Reading an antibody interface, one substitution at a time

The target is an NAD(P)-dependent oxidoreductase from Candidatus Bathyarchaeota archaeon, possibly shown as one domain only.

Target sequence: MTKLGILGLGKMGSAFALNLLLKGHEVHVYNRSKERLRELVAKGAIAHPSPYELGKSVDVVVTSLTDQDVVEIIVMGKDGALHGMKRGALWIEMSTIDPDASHQASKQRSQGSIGLMPQS

Starting antibody Fv, heavy chain then light chain, each numbered sequentially from its own first residue: VH: EVQLVESGAEVKKPGASVKVSCKASGYDDDYSPLHWVRQAPGQRLEWMGWIIPKKGKAKYSQKFQDRVTITRDTSASTAYMELSSLRSEDTAIYYCARLLESDDYSEERLQEQGLGYWGQGTLVTVSS VL: QSALTQPASVSGSPGQSITISCTGTSSDVEDGDSVSWFQQHPGKAPKLMLYDASIRPSGVSSRFSGSKSGNTASLTISGLQAEDEADYYCSSTVDYFIYVFGGGTKLTVL

Backbone model:
């Protein structure tokens, strides 16, 4: 079973995390605001104290933030998810994922990017 | 060891601009933002904005966005804050600040470590 | 708009414990967030005493402790010493890497 991590629990990120939980996936979450974490933890999500710690625990990291510069900080910075991620893990920027479908196509994709972890 | 060294005090007239520099040394994470925070006499600290040194991208407080420009010179590890159209209420100490860095050998890395590194402050006085 | 409220002043005698509160408003607080506390002596830059409500940076005395309950964070200083006399500011993030600061609390050691 693929372990999924969601960085950012705004409206889109929370909805995506909730949908995955309802479908029985193992969902890991991080958000700056701990209040939003509590709702998802009550529904079975596993919260982490940092993007780095979340990255250590999952196979796929999904970022769901509106500010792309903030995404770069929390993924690429020293304490970012990238530095915790396992070999072969995948980074997906949320704007490239349709929350209601299993494939990643949408009319809104032009704002997103897909980052991949190097395979060793 | 991390050090943030700011430029010296400035005296300006209303309507002028001021540019304060902050030279950072010993800091490893150039994706981590460098922040600017000011403090008027007897008043609270006030966040002005940040810059990502690696990318040169800046973000500004809504209060200051029309008058502040934050830049950097990556070759010298120096960031700059320029405030234009100065008013007497802009008299303040201007600080640069950066987040603490995590120890790579820690068993657990926590979220943002707090603004643990501060410049010495630059007094800008605006008087007619 | 986020706002952080602190008492204007607190006082205590050497050896006592004191607590400084920092309260966010309900309209602005998604505030399990990284609450920080800063000590500032006159003419000096702020010094980070606690982050994430309760974690001490290296070199900060264990006399400084923090907690958070609901929308209120607390800084407690035990074994009060004359050197603790300073201004104390709380801060919180209102979005990633965007800070708001409290109005400050002047601590007097009698």
């Amino acid at each position: 079973m693929t372990k999924l991590g969601i960085l950012g629990l705004g409206k889109m990120g929370s909805a995506f995390a909730l949908n995955l939980l309802l479908k029985g996936h193992e969902v890991h979450v991080y958000n700056r605001s701990k209040e939003r974490l509590r709702e998802l933890v009550a529904k079975g999500a596993i919260a982490h104290p940092s993007p780095y710690e979340l990255g250590k625990s999952v196979d796929v990291v999904v970022t769901s933030l509106t500010d792309q510069d903030v995404v770069e900080i929390i993924v690429m910075g020293k304490d970012g998810a990238l530095h915790g991620m396992k070999r072969g893990a995948l980074w997906i920027e949320m704007s490239t994922i349709d929350p209601d479908a299993s494939h990643q196509a949408s009319k809104q994709r032009s704002q997103g990017s897909i980052g991949l972890m190097p395979q060793s | 060891e991390v050090q943030l060294v700011e430029s010296g005090a400035e005296v300006k007239k209303p309507g002028a601009s001021v540019k304060v520099s902050c030279k950072a040394s010993g800091y490893d994470d150039d994706y981590s933002p460098l922040h600017w925070v000011r403090q008027a006499p007897g008043q609270r600290l006030e966040w002005m904005g940040w810059i990502i040194p690696k990318k040169g991208k800046a973000k500004y407080s809504q209060k200051f966005q029309d008058r502040v420009t934050i830049t950097r010179d990556t070759s010298a590890s120096t960031a700059y804050m320029e405030l234009s159209s100065l008013r007497s209420e802009d008299t303040a100490i201007y600080y640069c600040a950066r987040l603490l860095e995590s120890d790579d050998y820690s068993e657990e890395r926590l979220q943002e470590q707090g603004l643990g590194y501060w410049g010495q402050g630059t007094l800008v006085t605006v008087s007619s | 708009q986020s706002a952080l409220t602190q008492p204007a002043s607190v006082s205590g005698s050497p050896g006592q414990s004191i607590t400084i509160s920092c309260t966010g408003t309900s309209s602005d607080v998604e505030d399990g967030d990284s609450v920080s506390w800063f000590q500032q002596h006159p003419g000096k830059a702020p010094k980070l005493m606690l982050y994430d409500a309760s974690i001490r940076p290296s070199g900060v005395s264990s006399r400084f402790s923090g907690s958070k309950s609901g929308n209120t964070a607390s800084l407690t200083i035990s074994g009060l010493q004359a050197e603790d006399e300073a201004d104390y500011y709380c801060s919180s993030t209102v979005d990633y890497f965007i800070y708001v600061f409290g109005g400050g609390t002047k601590l007097t050691v009698l």

All structures and outcomes described here are computed, not measured.

The first variant is heavy-chain p.Asp29Glu, in CDR-H1. It brings a large predicted loss, so the working design stays as it is. Asp29 sits against the target's Gly77 and Lys78, and its side chain hydrogen-bonds to the backbone of Lys78. With Glu here, the model can no longer place the antibody confidently, so no new contacts can be read. Glu keeps the negative charge but is longer, so size is the likelier problem.

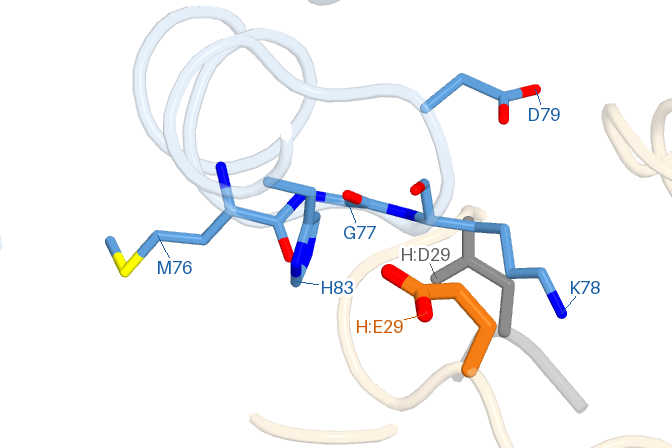
Heavy-chain p.Asp29Glu near target Gly77, Lys78 and Asp79, with the old side chain in gray, the new one in orange and target residues in blue. Dashes in these pictures mark polar contacts in a single prediction; the discussion ignores those that don't recur across predictions.

Next comes light-chain p.Phe97Val, in CDR-L3. The result is again a large predicted loss, and the working design is unchanged. Phe97 lies against Val70, Ile73 and Ile74 of the target, a greasy patch. Val is also hydrophobic, but the modelled complex loses its definition. Presumably the smaller side chain, with no ring, fills too little of the space.

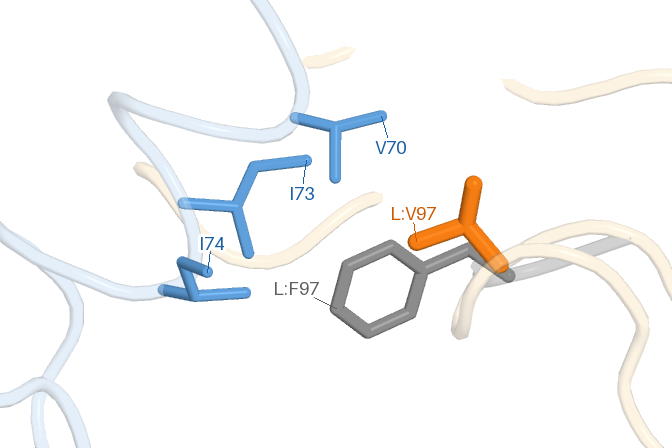
Light-chain p.Phe97Val beside target Val70, Ile73 and Ile74, with the variant laid onto the earlier design's pose.

The third variant joins two neighbors in CDR-L3: light-chain p.Asp95Glu + p.Tyr96Asn. A large predicted loss follows, and the working design is kept. Asp95 makes only slight contact with the target's Arg32. Tyr96 does much more: it touches Tyr30, Arg32, Leu65, Val70 and Ile74, and its side chain hydrogen-bonds to the backbone of Arg32. The new pose is too uncertain to read. Asn is polar but has no aromatic ring, which may matter here, though the pair cannot be separated.

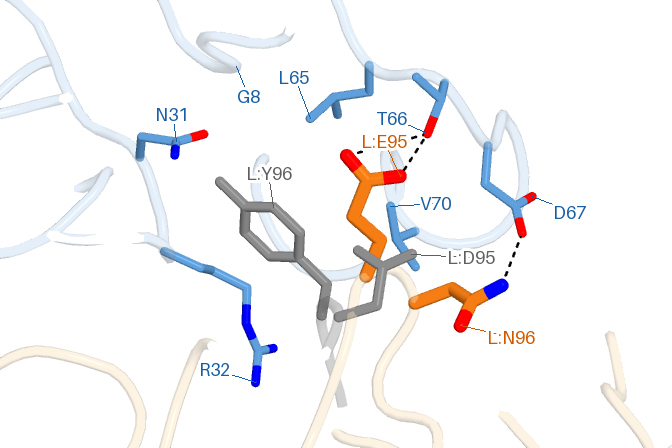
Light-chain p.Asp95Glu + p.Tyr96Asn near target Arg32, Leu65 and Val70.

The following variant works on the heavy chain at two sites, p.Lys57Arg in CDR-H2 and p.Arg109Tyr in CDR-H3, written p.Lys57Arg + p.Arg109Tyr. The predicted loss is large, and neither substitution is carried forward. Lys57 forms a salt bridge with the target's Asp69. Arg109 hydrogen-bonds through its backbone to Ser50 and Glu53, while its side chain touches Tyr52, hydrogen-bonds to the backbone of Lys78 and forms a salt bridge with Asp79. No reliable pose emerges for the variant. Tyr carries no positive charge to pair with Asp79, a plausible cause, but the change at 57 was made at the same time.

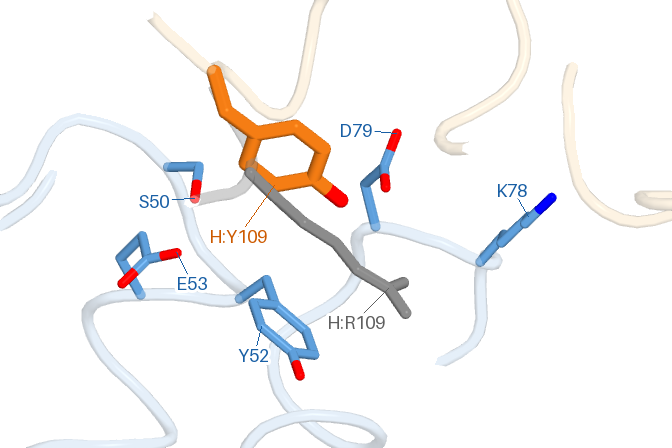
Heavy-chain p.Arg109Tyr near target Tyr52, Lys78 and Asp79, with the variant laid onto the earlier design's pose.

Position 109 is tried again, this time with a light-chain partner: heavy-chain p.Arg109Lys + light-chain p.Tyr96Glu. Here too there is a large predicted loss, and the working design stands. The contacts at stake are those already described, Arg109 with Tyr52, Lys78 and Asp79, and Tyr96 with Arg32 and the hydrophobic residues around it. None can be traced in the variant, whose placement is unsure. Lys keeps the positive charge at 109, whereas Glu puts a negative charge where a ring had been, so the change at 96 looks the more drastic. That remains a guess, because the two were not tested apart.

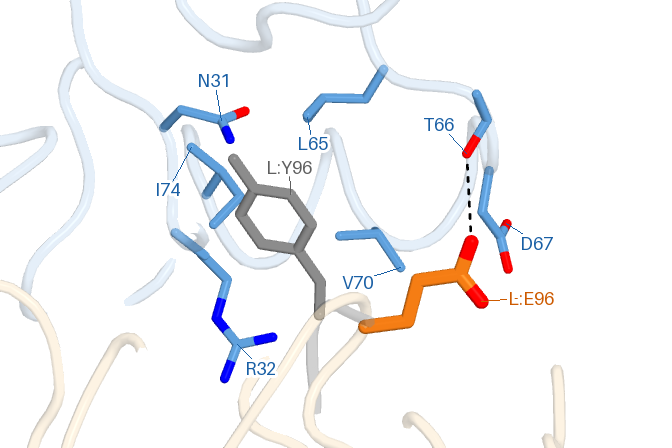
Light-chain p.Tyr96Glu near target Arg32, Leu65, Val70 and Ile74.

Two CDR-H3 residues change in heavy-chain p.Glu101Asp + p.Leu110Phe. The outcome is a predicted loss, less severe than those before it, and the working design remains in place. Both original residues sit at the edge of the contact: Glu101 makes slight contact with the target's Lys78, and Leu110 with Pro49 and Ser50. The variant's pose is not trustworthy enough to show what replaced them. Such small contacts do not explain the loss.

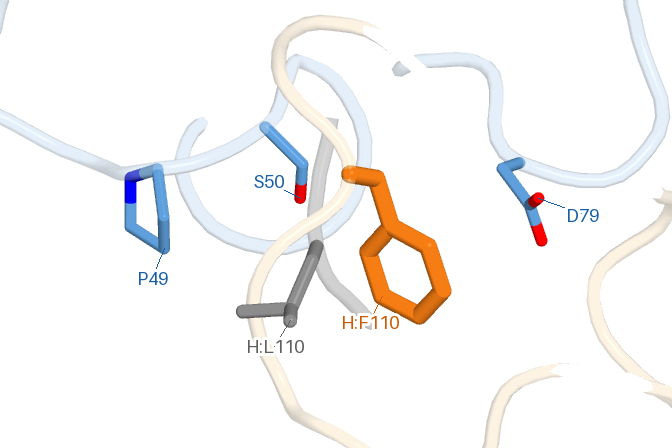
Heavy-chain p.Leu110Phe near target Pro49, Ser50 and Asp79.

Heavy-chain p.Asp104Trp, also in CDR-H3, is tested alone. It gives a large predicted loss, leaving the working design untouched. Asp104 forms a salt bridge with the target's Lys78. Trp has no charge to offer that lysine and is far bulkier, and the model finds no dependable arrangement. Losing the charge pair is the simplest explanation.

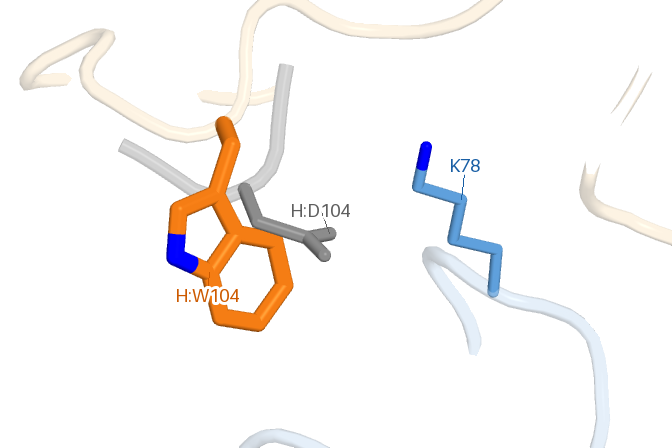
Heavy-chain p.Asp104Trp beside target Lys78.

Position 110 returns with a different side chain in heavy-chain p.Leu110Arg. This one is a predicted gain, and it becomes the working design. Leu110 made slight contact with Pro49 and Ser50; Arg110 does the same and also grazes Asp79. Elsewhere, light-chain Asp33 now touches Lys34, while heavy-chain Trp50 loses Ile73 and Ile52 loses Asp69. Light-chain Lys68 also comes near Arg38, a like charge. A positive charge close to Asp79 may help, but the contact is light and the reason uncertain.

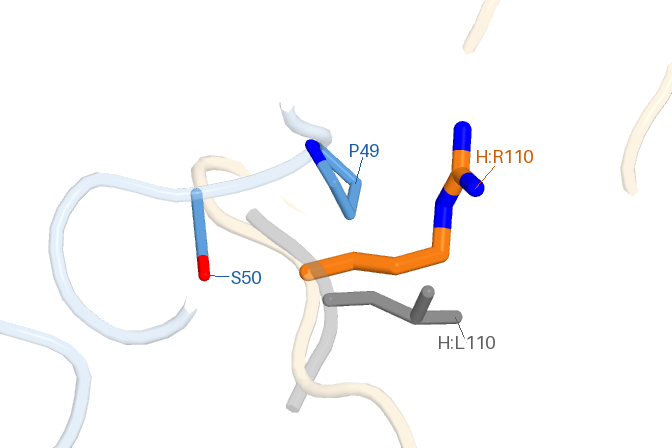
Heavy-chain p.Leu110Arg near target Pro49 and Ser50.

Two more CDR-H3 residues change together in heavy-chain p.Glu108Ile + p.Gln111Phe. The pair yields a predicted gain, and both substitutions are carried forward. Glu108 touched Pro49 and Glu53; Ile108 keeps only Glu53. Gln111 touched Tyr30, Ser50 and Pro51 and shared a backbone-to-backbone hydrogen bond with Pro49. Phe111 gives up that bond but adds Ile74 and Asp79 to the three side-by-side contacts. Heavy-chain Ile52 also regains Asp69. The larger hydrophobic surface at 111 probably contributes, though the pair does not show which substitution matters more.

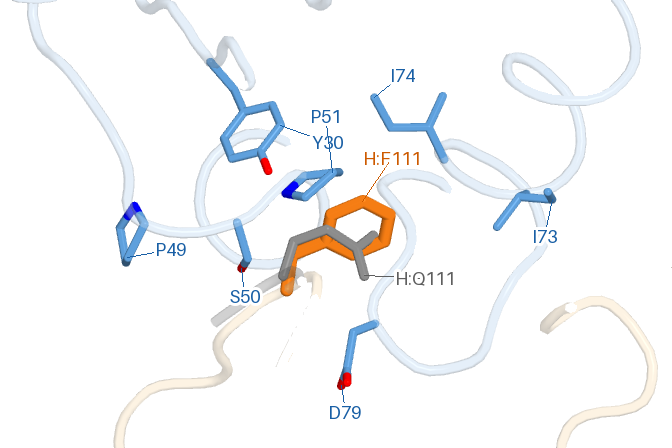
Heavy-chain p.Gln111Phe near target Tyr30, Ser50, Pro51, Ile74 and Asp79.

Light-chain p.Asp95Leu takes up position 95 by itself. It is a predicted loss, so the working design does not change. Before and after, residue 95 only grazes Arg32, so the contact list hardly moves. What does change is the charge: Leu lacks the negative charge that could favor a nearby arginine, which may account for the result.

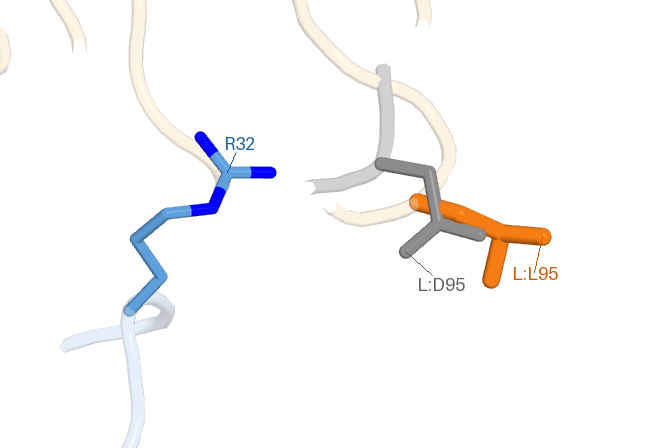
Light-chain p.Asp95Leu beside target Arg32.

Now light-chain p.Tyr96Thr changes position 96 with nothing else altered. The predicted loss is large, and Tyr96 stays. This time the contacts can be followed. Tyr96 hydrogen-bonds to the backbone of Arg32 and touches Arg32, Leu65, Val70 and Ile74; Thr96 keeps only Arg32 and Val70. Light-chain Asp52 gains a salt bridge with Lys34, while Asp33 loses its contact there. The small Thr likely leaves much of the hydrophobic surface uncovered.

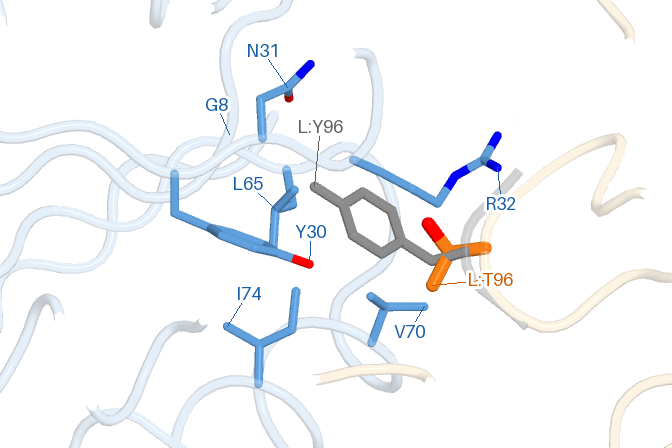
Light-chain p.Tyr96Thr near target Arg32, Leu65, Val70 and Ile74.

One substitution on each chain makes up the next variant, heavy-chain p.Glu101Pro + light-chain p.Thr93Tyr. It gives a predicted loss, and the working design carries on. Glu101 now lies against Lys78, whereas Pro101 has only slight contact with Lys78 and Asp79. Thr93 hydrogen-bonds to Arg32 through its backbone and makes a further hydrogen bond to that residue; Tyr93 touches Arg32 but has neither bond. Fewer polar interactions may be to blame, with the share of each substitution unknown.

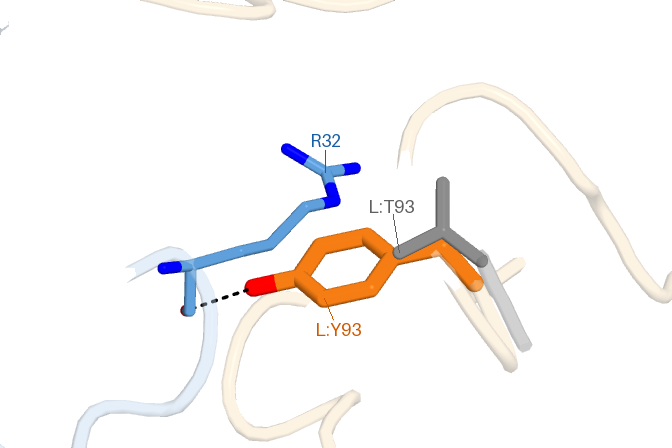
Light-chain p.Thr93Tyr beside target Arg32.

Another cross-chain pair is heavy-chain p.Ile52Met + light-chain p.Tyr96Arg. A large predicted loss results, and neither substitution is kept. Ile52 in CDR-H2 touches Asp69 and Ile73, and Tyr96 holds the contacts just described. The variant has no clear pose. Arg at 96 would bring a positive charge toward the target's own Arg32, a likely source of trouble, but Met at 52 cannot be cleared.

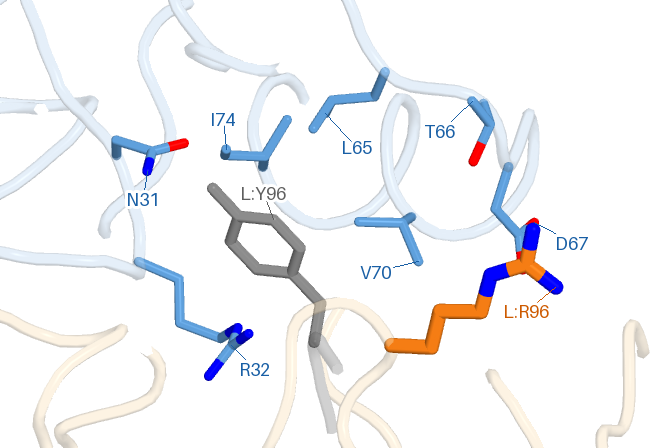
Light-chain p.Tyr96Arg near target Arg32, Leu65, Val70 and Ile74, with the variant laid onto the earlier design's pose.

CDR-H2 is changed twice in heavy-chain p.Ile52Glu + p.Lys55Arg. Once more the predicted loss is large, and the working design holds. Ile52 touches Asp69 and Ile73; Lys55 lies against Glu72. Where the variant would settle is unclear. Arg keeps the positive charge at 55, while Glu at 52 puts a negative charge near Asp69, so repulsion there is a reasonable suspicion. The pair leaves it unproven.

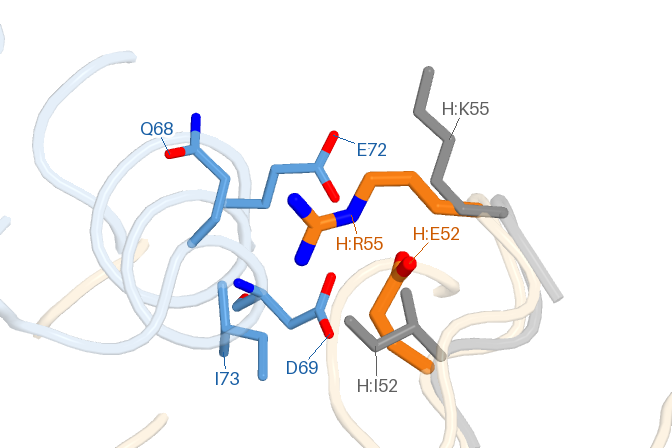
Heavy-chain p.Ile52Glu + p.Lys55Arg near target Asp69, Glu72 and Ile73, with the variant laid onto the earlier design's pose.

In CDR-L3, light-chain p.Tyr96Glu + p.Phe97Met replaces two adjacent aromatics. The outcome is a large predicted loss, with the working design unchanged. Tyr96 still serves Arg32 and its hydrophobic neighbors, and Phe97 now touches Ile73. The model cannot settle on a pose for the variant. Both rings disappear at once, which probably hurts, though the two effects cannot be divided.

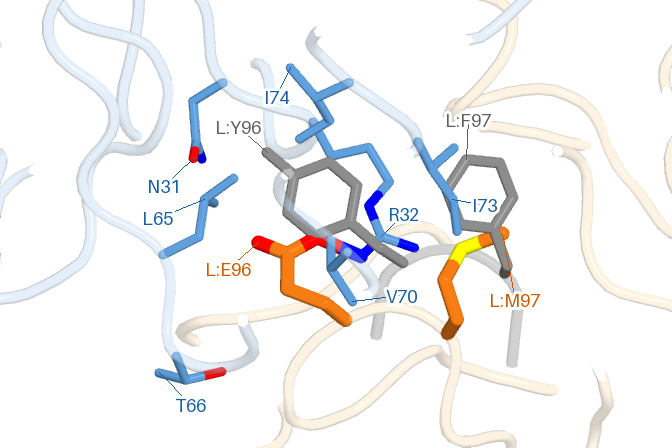
Light-chain p.Tyr96Glu + p.Phe97Met near target Arg32, Leu65, Val70, Ile73 and Ile74.

Heavy-chain p.Tyr105Ser + light-chain p.Gly32Pro pairs a CDR-H3 residue with one in CDR-L1. It is a predicted gain, and both substitutions join the working design. Neither position has a lasting contact with the target before or after, so the contacts do not explain the improvement.

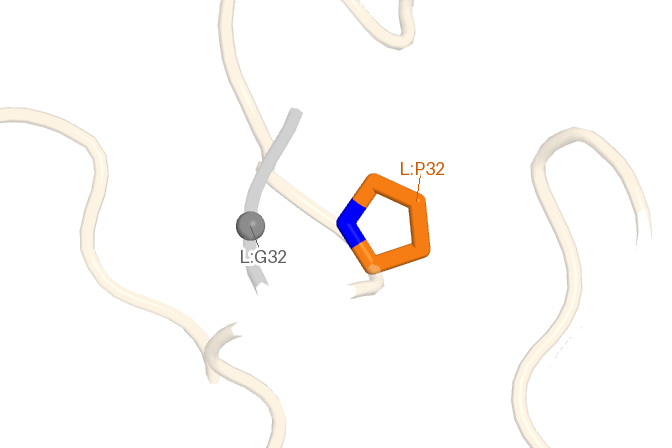
Light-chain p.Gly32Pro, with the old binder laid onto the new pose and no target residue close enough to be drawn.

That variant is the best design overall. It combines heavy-chain p.Leu110Arg, p.Glu108Ile, p.Gln111Phe and p.Tyr105Ser with light-chain p.Gly32Pro, and is a large predicted gain over the start.

Final design, heavy chain then light chain: VH: EVQLVESGAEVKKPGASVKVSCKASGYDDDYSPLHWVRQAPGQRLEWMGWIIPKKGKAKYSQKFQDRVTITRDTSASTAYMELSSLRSEDTAIYYCARLLESDDSSEIRRFEQGLGYWGQGTLVTVSS VL: QSALTQPASVSGSPGQSITISCTGTSSDVEDPDSVSWFQQHPGKAPKLMLYDASIRPSGVSSRFSGSKSGNTASLTISGLQAEDEADYYCSSTVDYFIYVFGGGTKLTVL

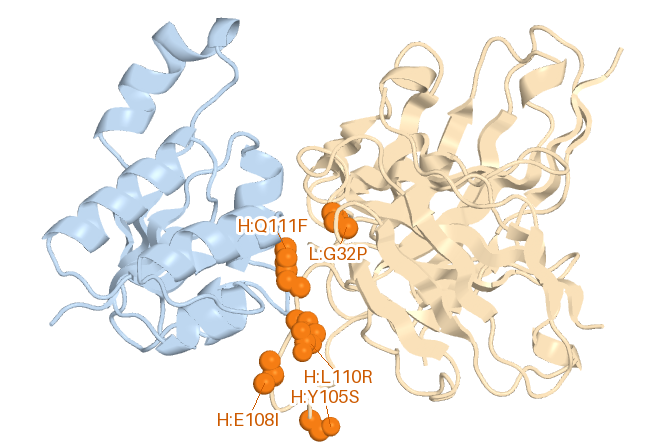
The whole final complex, with the target in pale blue, the binder in pale orange and the side chains that differ from the start as orange spheres.

What does this target want from a binder? On the light chain, the predictions favor Tyr at 96, where Thr alone costs a great deal and Asn, Glu and Arg all fail in pairs. They favor Phe at 97, since Val alone is a large loss. Together these aromatics meet Arg32 and the hydrophobic Leu65, Val70 and Ile73. Asp at 95 is also preferred to Leu.

On the heavy chain, the predictions favor Asp at 29 and 104, both facing Lys78; the longer Glu fails at 29, and Trp fails at 104. Arg at 109, which pairs with Asp79, looks important, but its replacements were tested only alongside other changes. The same doubt covers Ile52, Lys55 and Lys57, near the target's acidic Asp69 and Glu72. Arg is favored over Leu at 110, and Ile108 with Phe111 is favored as a pair.

The predictions advise against shrinking the light-chain aromatics or removing the charges that face Lys78. Even a substitution that keeps the charge can fail, as Asp29 shows. And a gain such as the one at heavy-chain 105 and light-chain 32 can come from positions that never touch the target, for reasons the contacts do not reveal.